# How side chains shaped a nanobody's fit to an MmcQ/YjbR family protein

The surface this nanobody covered ran across several strands of a bacterial MmcQ/YjbR family DNA-binding protein, taking in nearby loops and a stretch of helix. It mixed aromatic and aliphatic side chains with scattered charges. All structures and binding effects described here were computed, not measured.

Target sequence: MTPEAFRDLALSFPEAEAASHFDSADARVRNKIFASRIDQDIAVLKLTPEQQQMLCEAEPEIFEPVKNAWGAKGWTQFHSTRADNATATSALWMAWRNTAPKSLLKQHTQTEF

Starting nanobody: QVQLQESGGGLVQAGGSLRLSCTTSGFTFILSELSWFRQAPGEEREFVGRIFIMVGLIRYADSVKGRFTISRDNAKNTFYLQMNSLKTEDTAVYYCAAFLFEEVRSYWGQGTQVTVSS

Folding the sequences together gives this model.
Amino acid sequence: MTPEAFRDLALSFPEAEAASHFDSADARVRNKIFASRIDQDIAVLKLTPEQQQMLCEAEPEIFEPVKNAWGAKGWTQFHSTRADNATATSALWMAWRNTAPKSLLKQHTQTEF
Amino acid sequence: QVQLQESGGGLVQAGGSLRLSCTTSGFTFILSELSWFRQAPGEEREFVGRIFIMVGLIRYADSVKGRFTISRDNAKNTFYLQMNSLKTEDTAVYYCAAFLFEEVRSYWGQGTQVTVSS
């Protein structure tokens, strides 16, 4: 998918907001980052270590652990131009759920994305 | 407490070289995004270069590509800007900055003056 389509998809989740730091585009929920673009076609996603392992094993061309201690916490590189909409939606939904506060999660436990 | 301190500024002749240092405390380098900015008198602060530590990627402003090099020493908690082939246009106050992802917050150093004479 295009970088623009990935950005629009990331912002489609409940209360997702566009922001930036040092000119890097972020997707935030309640001012916590769940996705951040680091290159035109590369983003970092806030996944769990278990989600990271699953996705990197299933789709090694799309998902790669972030380096060092951040990778050990589950932060994962996502290659947006190598992914289809379904793969991106699934990964972004996981990242959003890992980041959103519990009250917001309760409102959207039955929502499919 | 997060702190950043620039050093290594000074007066240098055009075509010369200078290395700036940014010594950090109160956070781990690998948990941040580190950048150099500069500001000339009467101008807005300008991006110079950034290291995306999470992925080991370095980006430079077009105006400094091929002349400036970013590096780091994790053991010393120090972030460097090697400036070669300096031009009078490079005269500015140079700032280091850190963005901490978990805090969602930027921190800035005090700046160091670089003056390039012809």
């Amino acid at each position: 998918m295009t970088p623009e389509a990935f950005r629009d998809l990331a912002l489609s989740f409940p209360e997702a907001e566009a922001a930036s730091h040092f000119d890097s585009a972020d997707a935030r929920v309640r001012n916590k980052i769940f996705a951040s673009r680091i290159d035109q076609d590369i983003a970092v996603l806030k996944l769990t270590p278990e989600q990271q392992q699953m996705l990197c094993e299933a789709e090694p061309e799309i998902f790669e652990p972030v380096k060092n201690a951040w990778g050990a916490k589950g932060w994962t590189q996502f290659h947006s131009t190598r992914a289809d909409n379904a793969t991106a939606t699934s990964a972004l939904w996981m990242a959003w759920r890992n980041t959103a506060p519990k009250s917001l999660l309760k409102q959207h436990t039955q929502t499919e994305f | 407490q997060v702190q950043l301190q620039e050093s290594g500024g000074g007066l240098v002749q055009a075509g010369g070289s200078l290395r700036l240092s940014c010594t950090t405390s109160g956070f781990t380098f690998i948990l941040s995004e580190l950048s150099w900015f500069r500001q000339a008198p009467g101008e807005e602060r300008e991006f110079v270069g950034r290291i995306f530590i999470m992925v080991g990627l370095i980006r430079y402003a077009d105006s400094v590509k091929g002349r400036f090099t970013i590096s780091r020493d994790n053991a010393k908690n120090t972030f460097y800007l090697q400036m070669n082939s300096l031009k009078t246009e490079d005269t500015a106050v140079y700032y280091c900055a850190a963005f901490l992802f978990e805090e969602v917050r930027s921190y800035w150093g005090q700046g160091t003056q670089v003056t390039v004479s012809s």

Numbering is sequential along each chain and does not follow an antibody scheme.

At the start, target F22, in a loop, lay against binder F37, R50, A97, F99, S106 and W108. The binder's CDR3 also covered target strand residues H21 and I33, while CDR2 reached target I38, D39, V44 and V66. All three CDRs touched target W70 in the helix. Each mutant was made from the running best and compared with it.

## CDR3 and CDR1 between target H21 and W70

What F101I produced was a large gain in predicted binding. In CDR3, the phenylalanine had rested against target H21 and I33. Isoleucine kept I33, left H21 and reached target W70 and W75, while binder E102 gained a hydrogen bond to W75. Binder I30 and S32 also took over from L31 in packing against target W70. The smaller, branched side chain probably let the loop settle nearer the tryptophans, and this mutant became the running best.

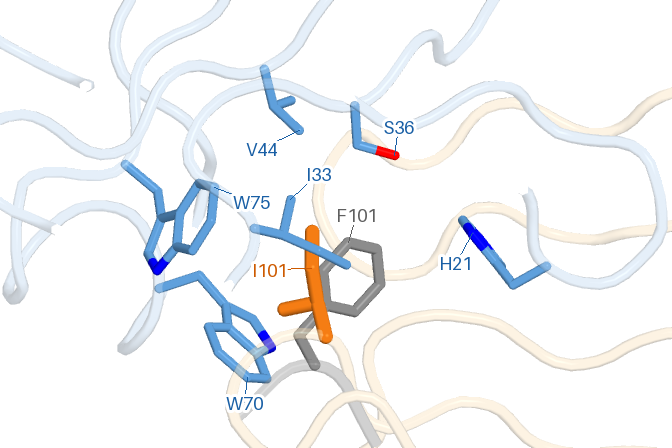
F101I is shown with the old side chain in gray, the new one in orange, and target residues including H21, I33, W70 and W75 in blue. Dashes in these pictures mark polar contacts in a single prediction; the description keeps to bonds found in a majority of the models.

The F29E variant was expected to bind more tightly than the running best. This CDR1 phenylalanine had made no steady contact with the target, whereas glutamate lay against target W70, and binder S32 lost its packing there. No salt bridge appeared, so the benefit may have come from the new contact or from removing an idle hydrophobic ring. The replacement was kept.

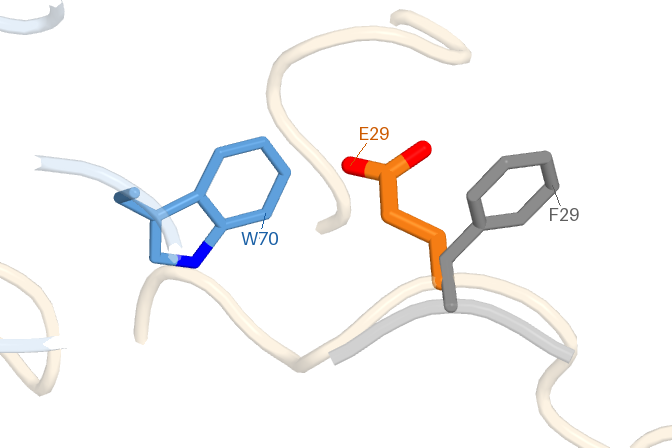
F29E is shown beside target W70.

E33M was predicted to reduce affinity. The CDR1 glutamate had hydrogen-bonded to target H21, and methionine exchanged that bond for packing against H21 and F22. A side chain able to accept a good hydrogen bond apparently suited the histidine better than extra nonpolar surface did, and binder E33 stayed.

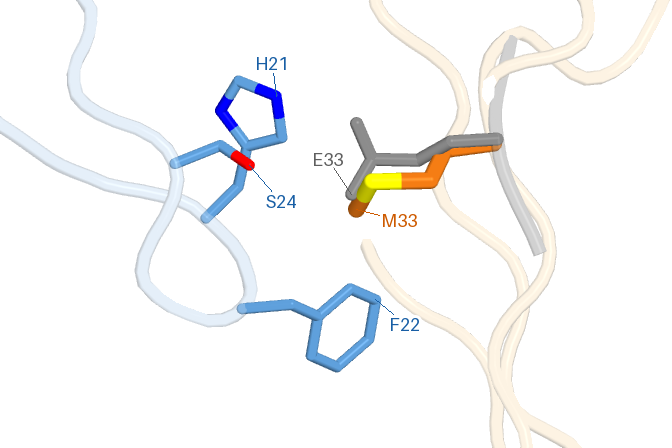
E33M is shown with target H21, F22 and S24.

## The target's strands and flanking aromatics

What V55T gave in the model was weaker binding. Threonine at this CDR2 position touched target I38 and Q77 just as valine had, and added a backbone hydrogen bond to target K67. Binder L31 and S32 gained contacts with target W70, and binder R50 bonded to target S24. These gains did not explain the result, though placing a hydroxyl against isoleucine may have carried a desolvation cost. Valine was retained.

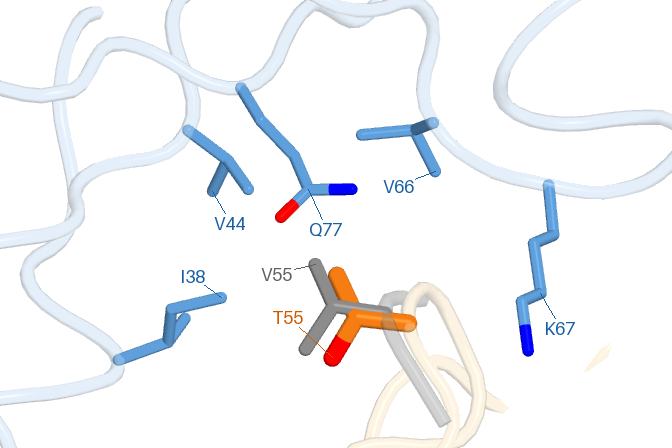
V55T is shown among target I38, V44, V66, K67 and Q77.

The E29Q+I101M variant was expected to bind less tightly than the running best. Glutamine in CDR1 lost the contact with target W70. Methionine in CDR3 kept the isoleucine's partners and added target S36, while binder S32 regained target W70 and binder V55 left target I38. Either the lost glutamate contact or methionine's flexibility could have been responsible, and neither replacement was carried forward.

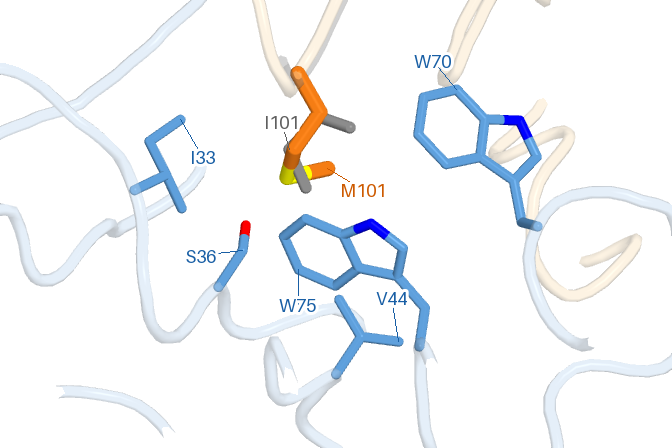
I101M is shown with target I33, S36, W70 and W75.

S32D+A97S came out of the computation as strongly affinity-reducing. In CDR1, serine had only grazed target W70, and aspartate packed against it and formed a hydrogen bond. In CDR3, the new serine still met target F22. Binder R50 traded its bond to the F22 backbone for a salt bridge with target D23, binder E29 left target W70, and binder V104 left target R28. Burying polar groups against either ring may have been costly, but the two effects could not be separated. The pair was dropped.

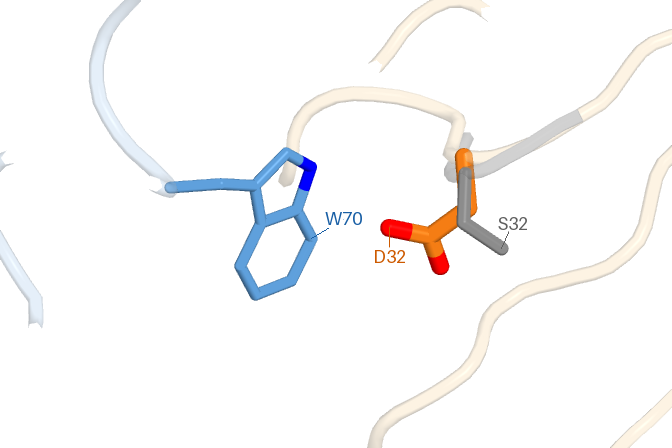
S32D is shown next to target W70.

What L31F+F99N produced was much weaker predicted binding. Binder L31 in CDR1 had only brushed target W70, but F99 in CDR3 had spanned target H21, F22 and I33. The mutant could not be placed reliably on the target, so there were no new contacts to interpret. Losing the ring at position 99 was a plausible cause, although added bulk at 31 could have contributed. The running best stood.

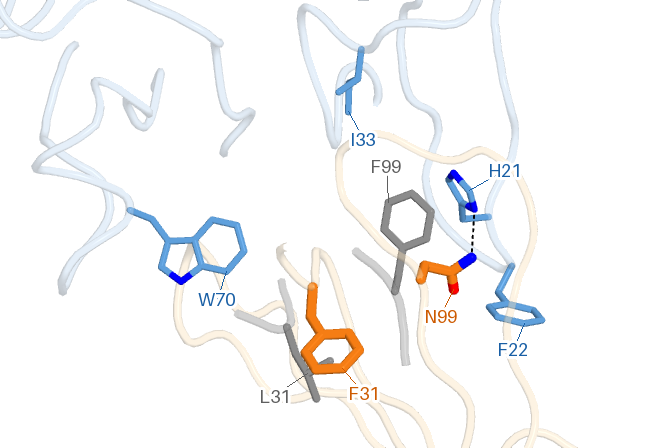
L31F+F99N is shown with target H21, F22, I33 and W70.

The M54Y variant was expected to bind far less tightly than the running best. The CDR2 methionine had nestled among target V44, V66, W70 and W75. Tyrosine lost W75, picked up target I38 and made a backbone-to-backbone hydrogen bond with target K67. A rigid ring with a polar tip probably could not follow this hydrophobic recess as a flexible chain did, and methionine stayed.

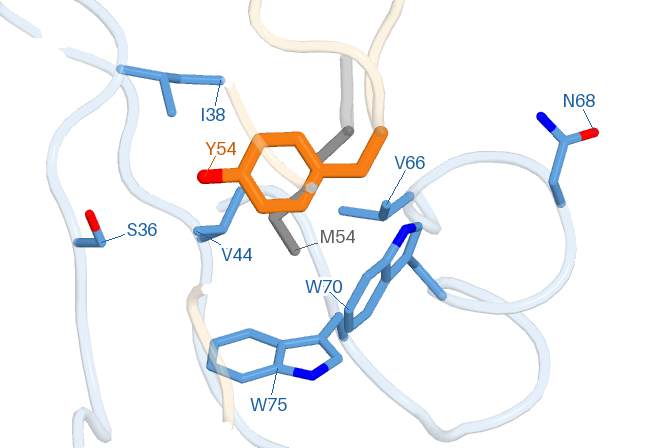
M54Y is shown among target I38, V44, V66, W70 and W75.

S106Y was predicted to lower affinity. Serine, late in CDR3, had touched target F22. Tyrosine packed against target H21 and F22 and hydrogen-bonded to the backbone of target S20 and F22. Other contacts formed with target W70 and D39, although binder V104 lost target R28. The contacts offered no clear reason for the decline, and the replacement was not kept.

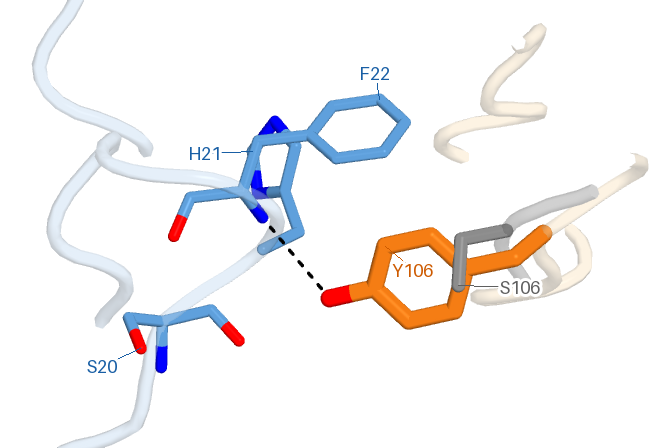
S106Y is shown with target S20, H21 and F22.

## Around target I38, I33 and H21

What F52H produced in the model was essentially unaltered binding. Histidine preserved this CDR2 position's packing against target I38 and added a hydrogen bond to its backbone, while binder R50 lost its bond to the backbone of target F22. The gain and loss may have offset each other, and the running best did not change.

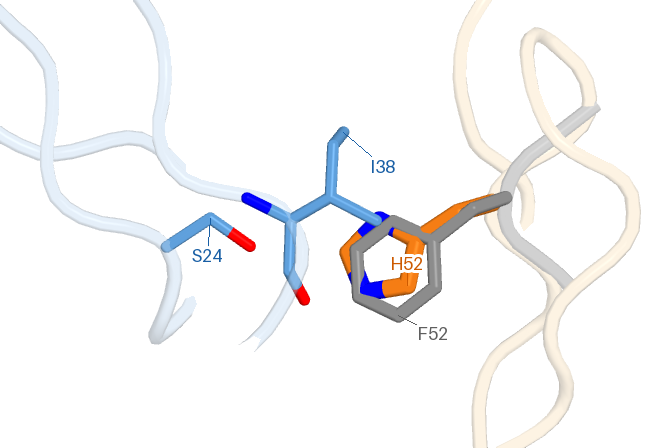
F52H is shown beside target S24 and I38.

The I101W+V104D variant was expected to bind much more weakly than the running best. These CDR3 residues had both supplied aliphatic packing, I101 against target I33, W70 and W75, and V104 against target R28, K32 and I33. No trustworthy bound arrangement emerged for the mutant. Tryptophan may have been too large, or aspartate ill suited to target I33 despite the basic residues nearby. Both were discarded.

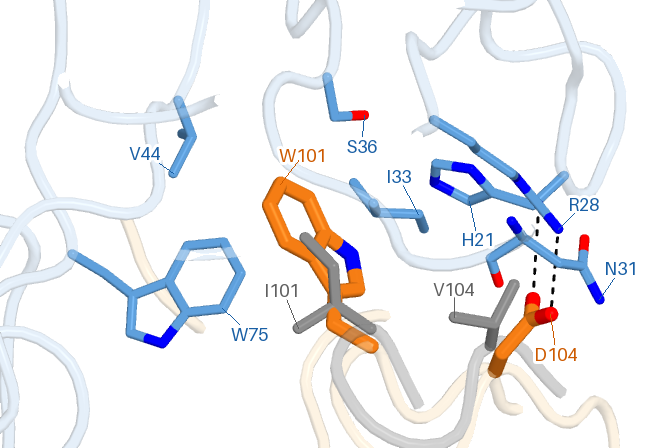
I101W+V104D is shown with target residues including R28, I33 and W75.

F52S+I53L was computed to be affinity-enhancing. In CDR2, serine still touched target I38, and leucine made a backbone hydrogen bond to target N68, which isoleucine had scarcely reached. Binder E33 and S35 gained packing against target F22 as R50 lost its bond to that backbone. At target W70, a backbone hydrogen bond from binder L31 replaced packing by E29 and I30. This suggested a small resettling of CDR1 and CDR2, attributable only to the pair, which entered the running best.

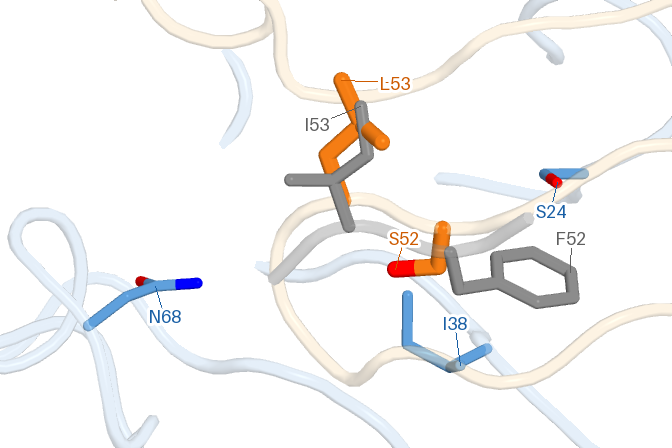
F52S+I53L is shown with target S24, I38 and N68.

What E33D+L57I yielded was tighter predicted binding. Aspartate in CDR1 kept the hydrogen bond to target H21 and the packing against F22. Isoleucine in CDR2 stayed on target D39 but left I38, and binder I30 returned to target W70. A shorter acid might have made the same bond with less loss of freedom, but neither replacement was tested alone. Both were carried forward.

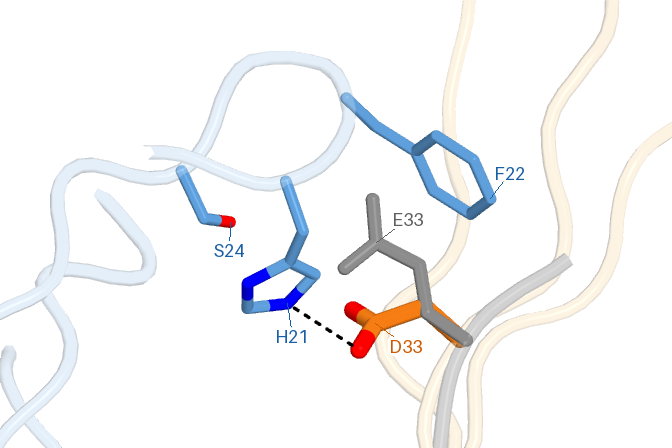
E33D is shown with target H21, F22 and S24.

## The target's F22 loop, helix and intervening strands

The S106D variant was expected to bind about as well as the running best. By now this CDR3 serine only skimmed target F22, and aspartate made fuller contact. Binder I57 gained target I38, while binder D33 lost its hydrogen bond to target H21, suggesting that this bond was dispensable or could be compensated. Serine was retained.

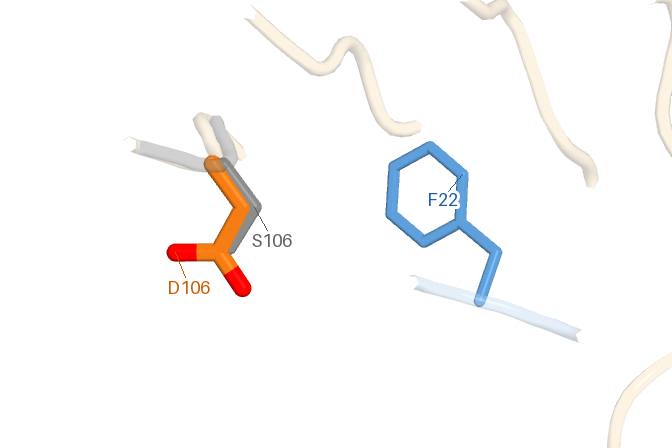
S106D is shown beside target F22.

I30F was predicted to be roughly affinity-neutral. Both side chains lay against target W70 from CDR1, and no other contact changed. The position seemed to accept either hydrophobic shape, with no clear reward for a ring, so isoleucine stayed.

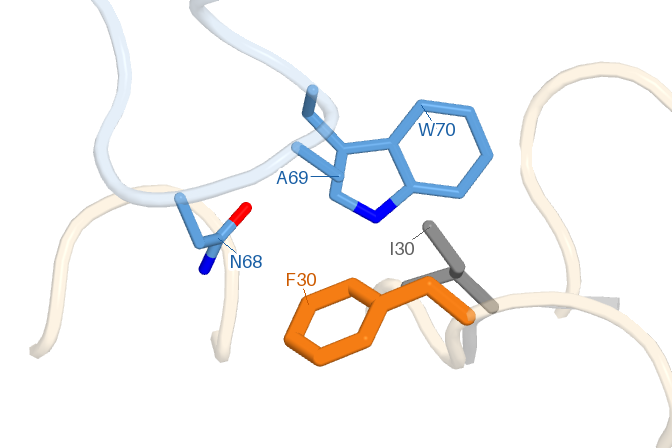
I30F is shown with target N68, A69 and W70.

What V55W+F99N brought was a large loss of predicted binding. Binder V55 in CDR2 had met target I38 and Q77, and F99 in CDR3 had covered target H21, F22 and I33. The mutant's position on the target was too uncertain to read, as with the earlier mutant containing F99N. That cast suspicion on the asparagine, though tryptophan could also have crowded CDR2. Neither was kept.

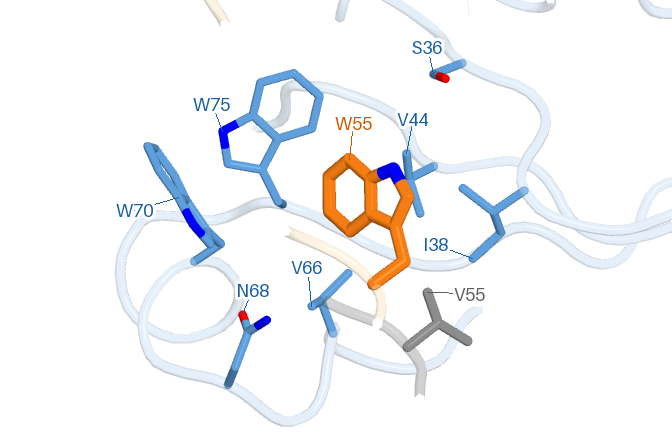
V55W is shown among target residues including I38, V44, V66 and W75.

The F99S variant was expected to bind far less tightly than the running best. Serine kept target F22 but lost H21 and I33. Binder L31 and S32 also lost contacts with target W70, and binder E102 lost its salt bridge to target K73, with new contacts from binder I30 and V55 apparently giving little in return. This single replacement isolated position 99 and suggested that its ring both filled the space and steadied nearby loops. Phenylalanine stayed.

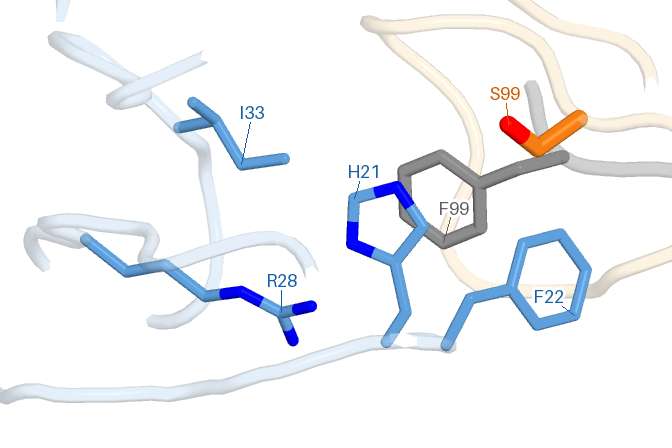
F99S is shown with target H21, F22, R28 and I33.

R50Y+I101Q was computed to be strongly affinity-reducing. In CDR2, arginine had packed against target F22 and bonded to the backbone of I38, whereas tyrosine bonded to target S24 and R37. In CDR3, glutamine kept target I33 and W75 and bonded to S36, but lost W70. The nanobody shifted, pulling binder V55 off target I38 and binder I57 off target D39. The new hydrogen bonds apparently did not repay the lost packing, and the pair was dropped.

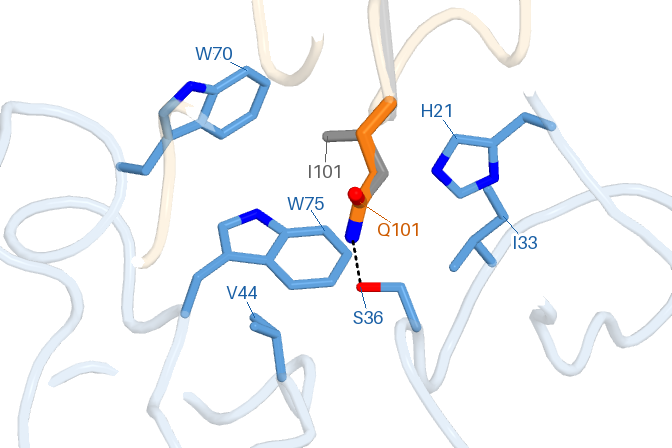
I101Q is shown with target I33, S36, W70 and W75.

## The whole interface

The best design carried F29E+E33D+F52S+I53L+L57I+F101I. It was predicted to bind far better than the start, and its interface was modelled with confidence.

Best nanobody: QVQLQESGGGLVQAGGSLRLSCTTSGFTEILSDLSWFRQAPGEEREFVGRISLMVGIIRYADSVKGRFTISRDNAKNTFYLQMNSLKTEDTAVYYCAAFLIEEVRSYWGQGTQVTVSS

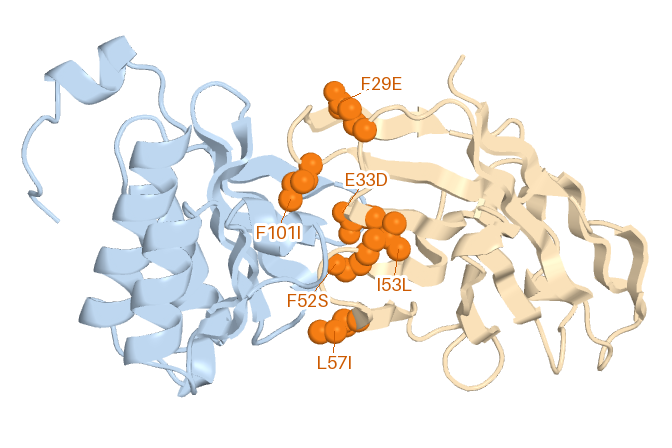
The whole complex is shown with the target in pale blue, the binder in pale orange, and side chains that differ from the start as orange spheres.

The predictions favored well-fitted hydrophobic side chains at the heart of the site: phenylalanine at binder position 99 across target H21, F22 and I33, isoleucine at 101 against target I33, W70 and W75, methionine at 54 among the target's valines and tryptophans, and valine at 55 beside target I38. The best design also surrounded target F22 with residues including binder F37, R50, A97 and W108, and formed salt bridges from binder E102 to target K46 and K73 and from binder R59 to target D23, though none of these binder residues was varied alone.

Around that core, the predictions favored an acid at binder position 33 facing target H21, glutamate over phenylalanine at 29, and serine at 52 paired with leucine at 53. Position 30 tolerated a ring, and 106 tolerated aspartate but was worse with tyrosine. They disfavored small polar residues at 99, aromatic bulk at 54 or 101, and a hydroxyl at 55. Extra hydrogen bonds alone were a poor guide, since several mutants gained them and were still predicted to bind more weakly.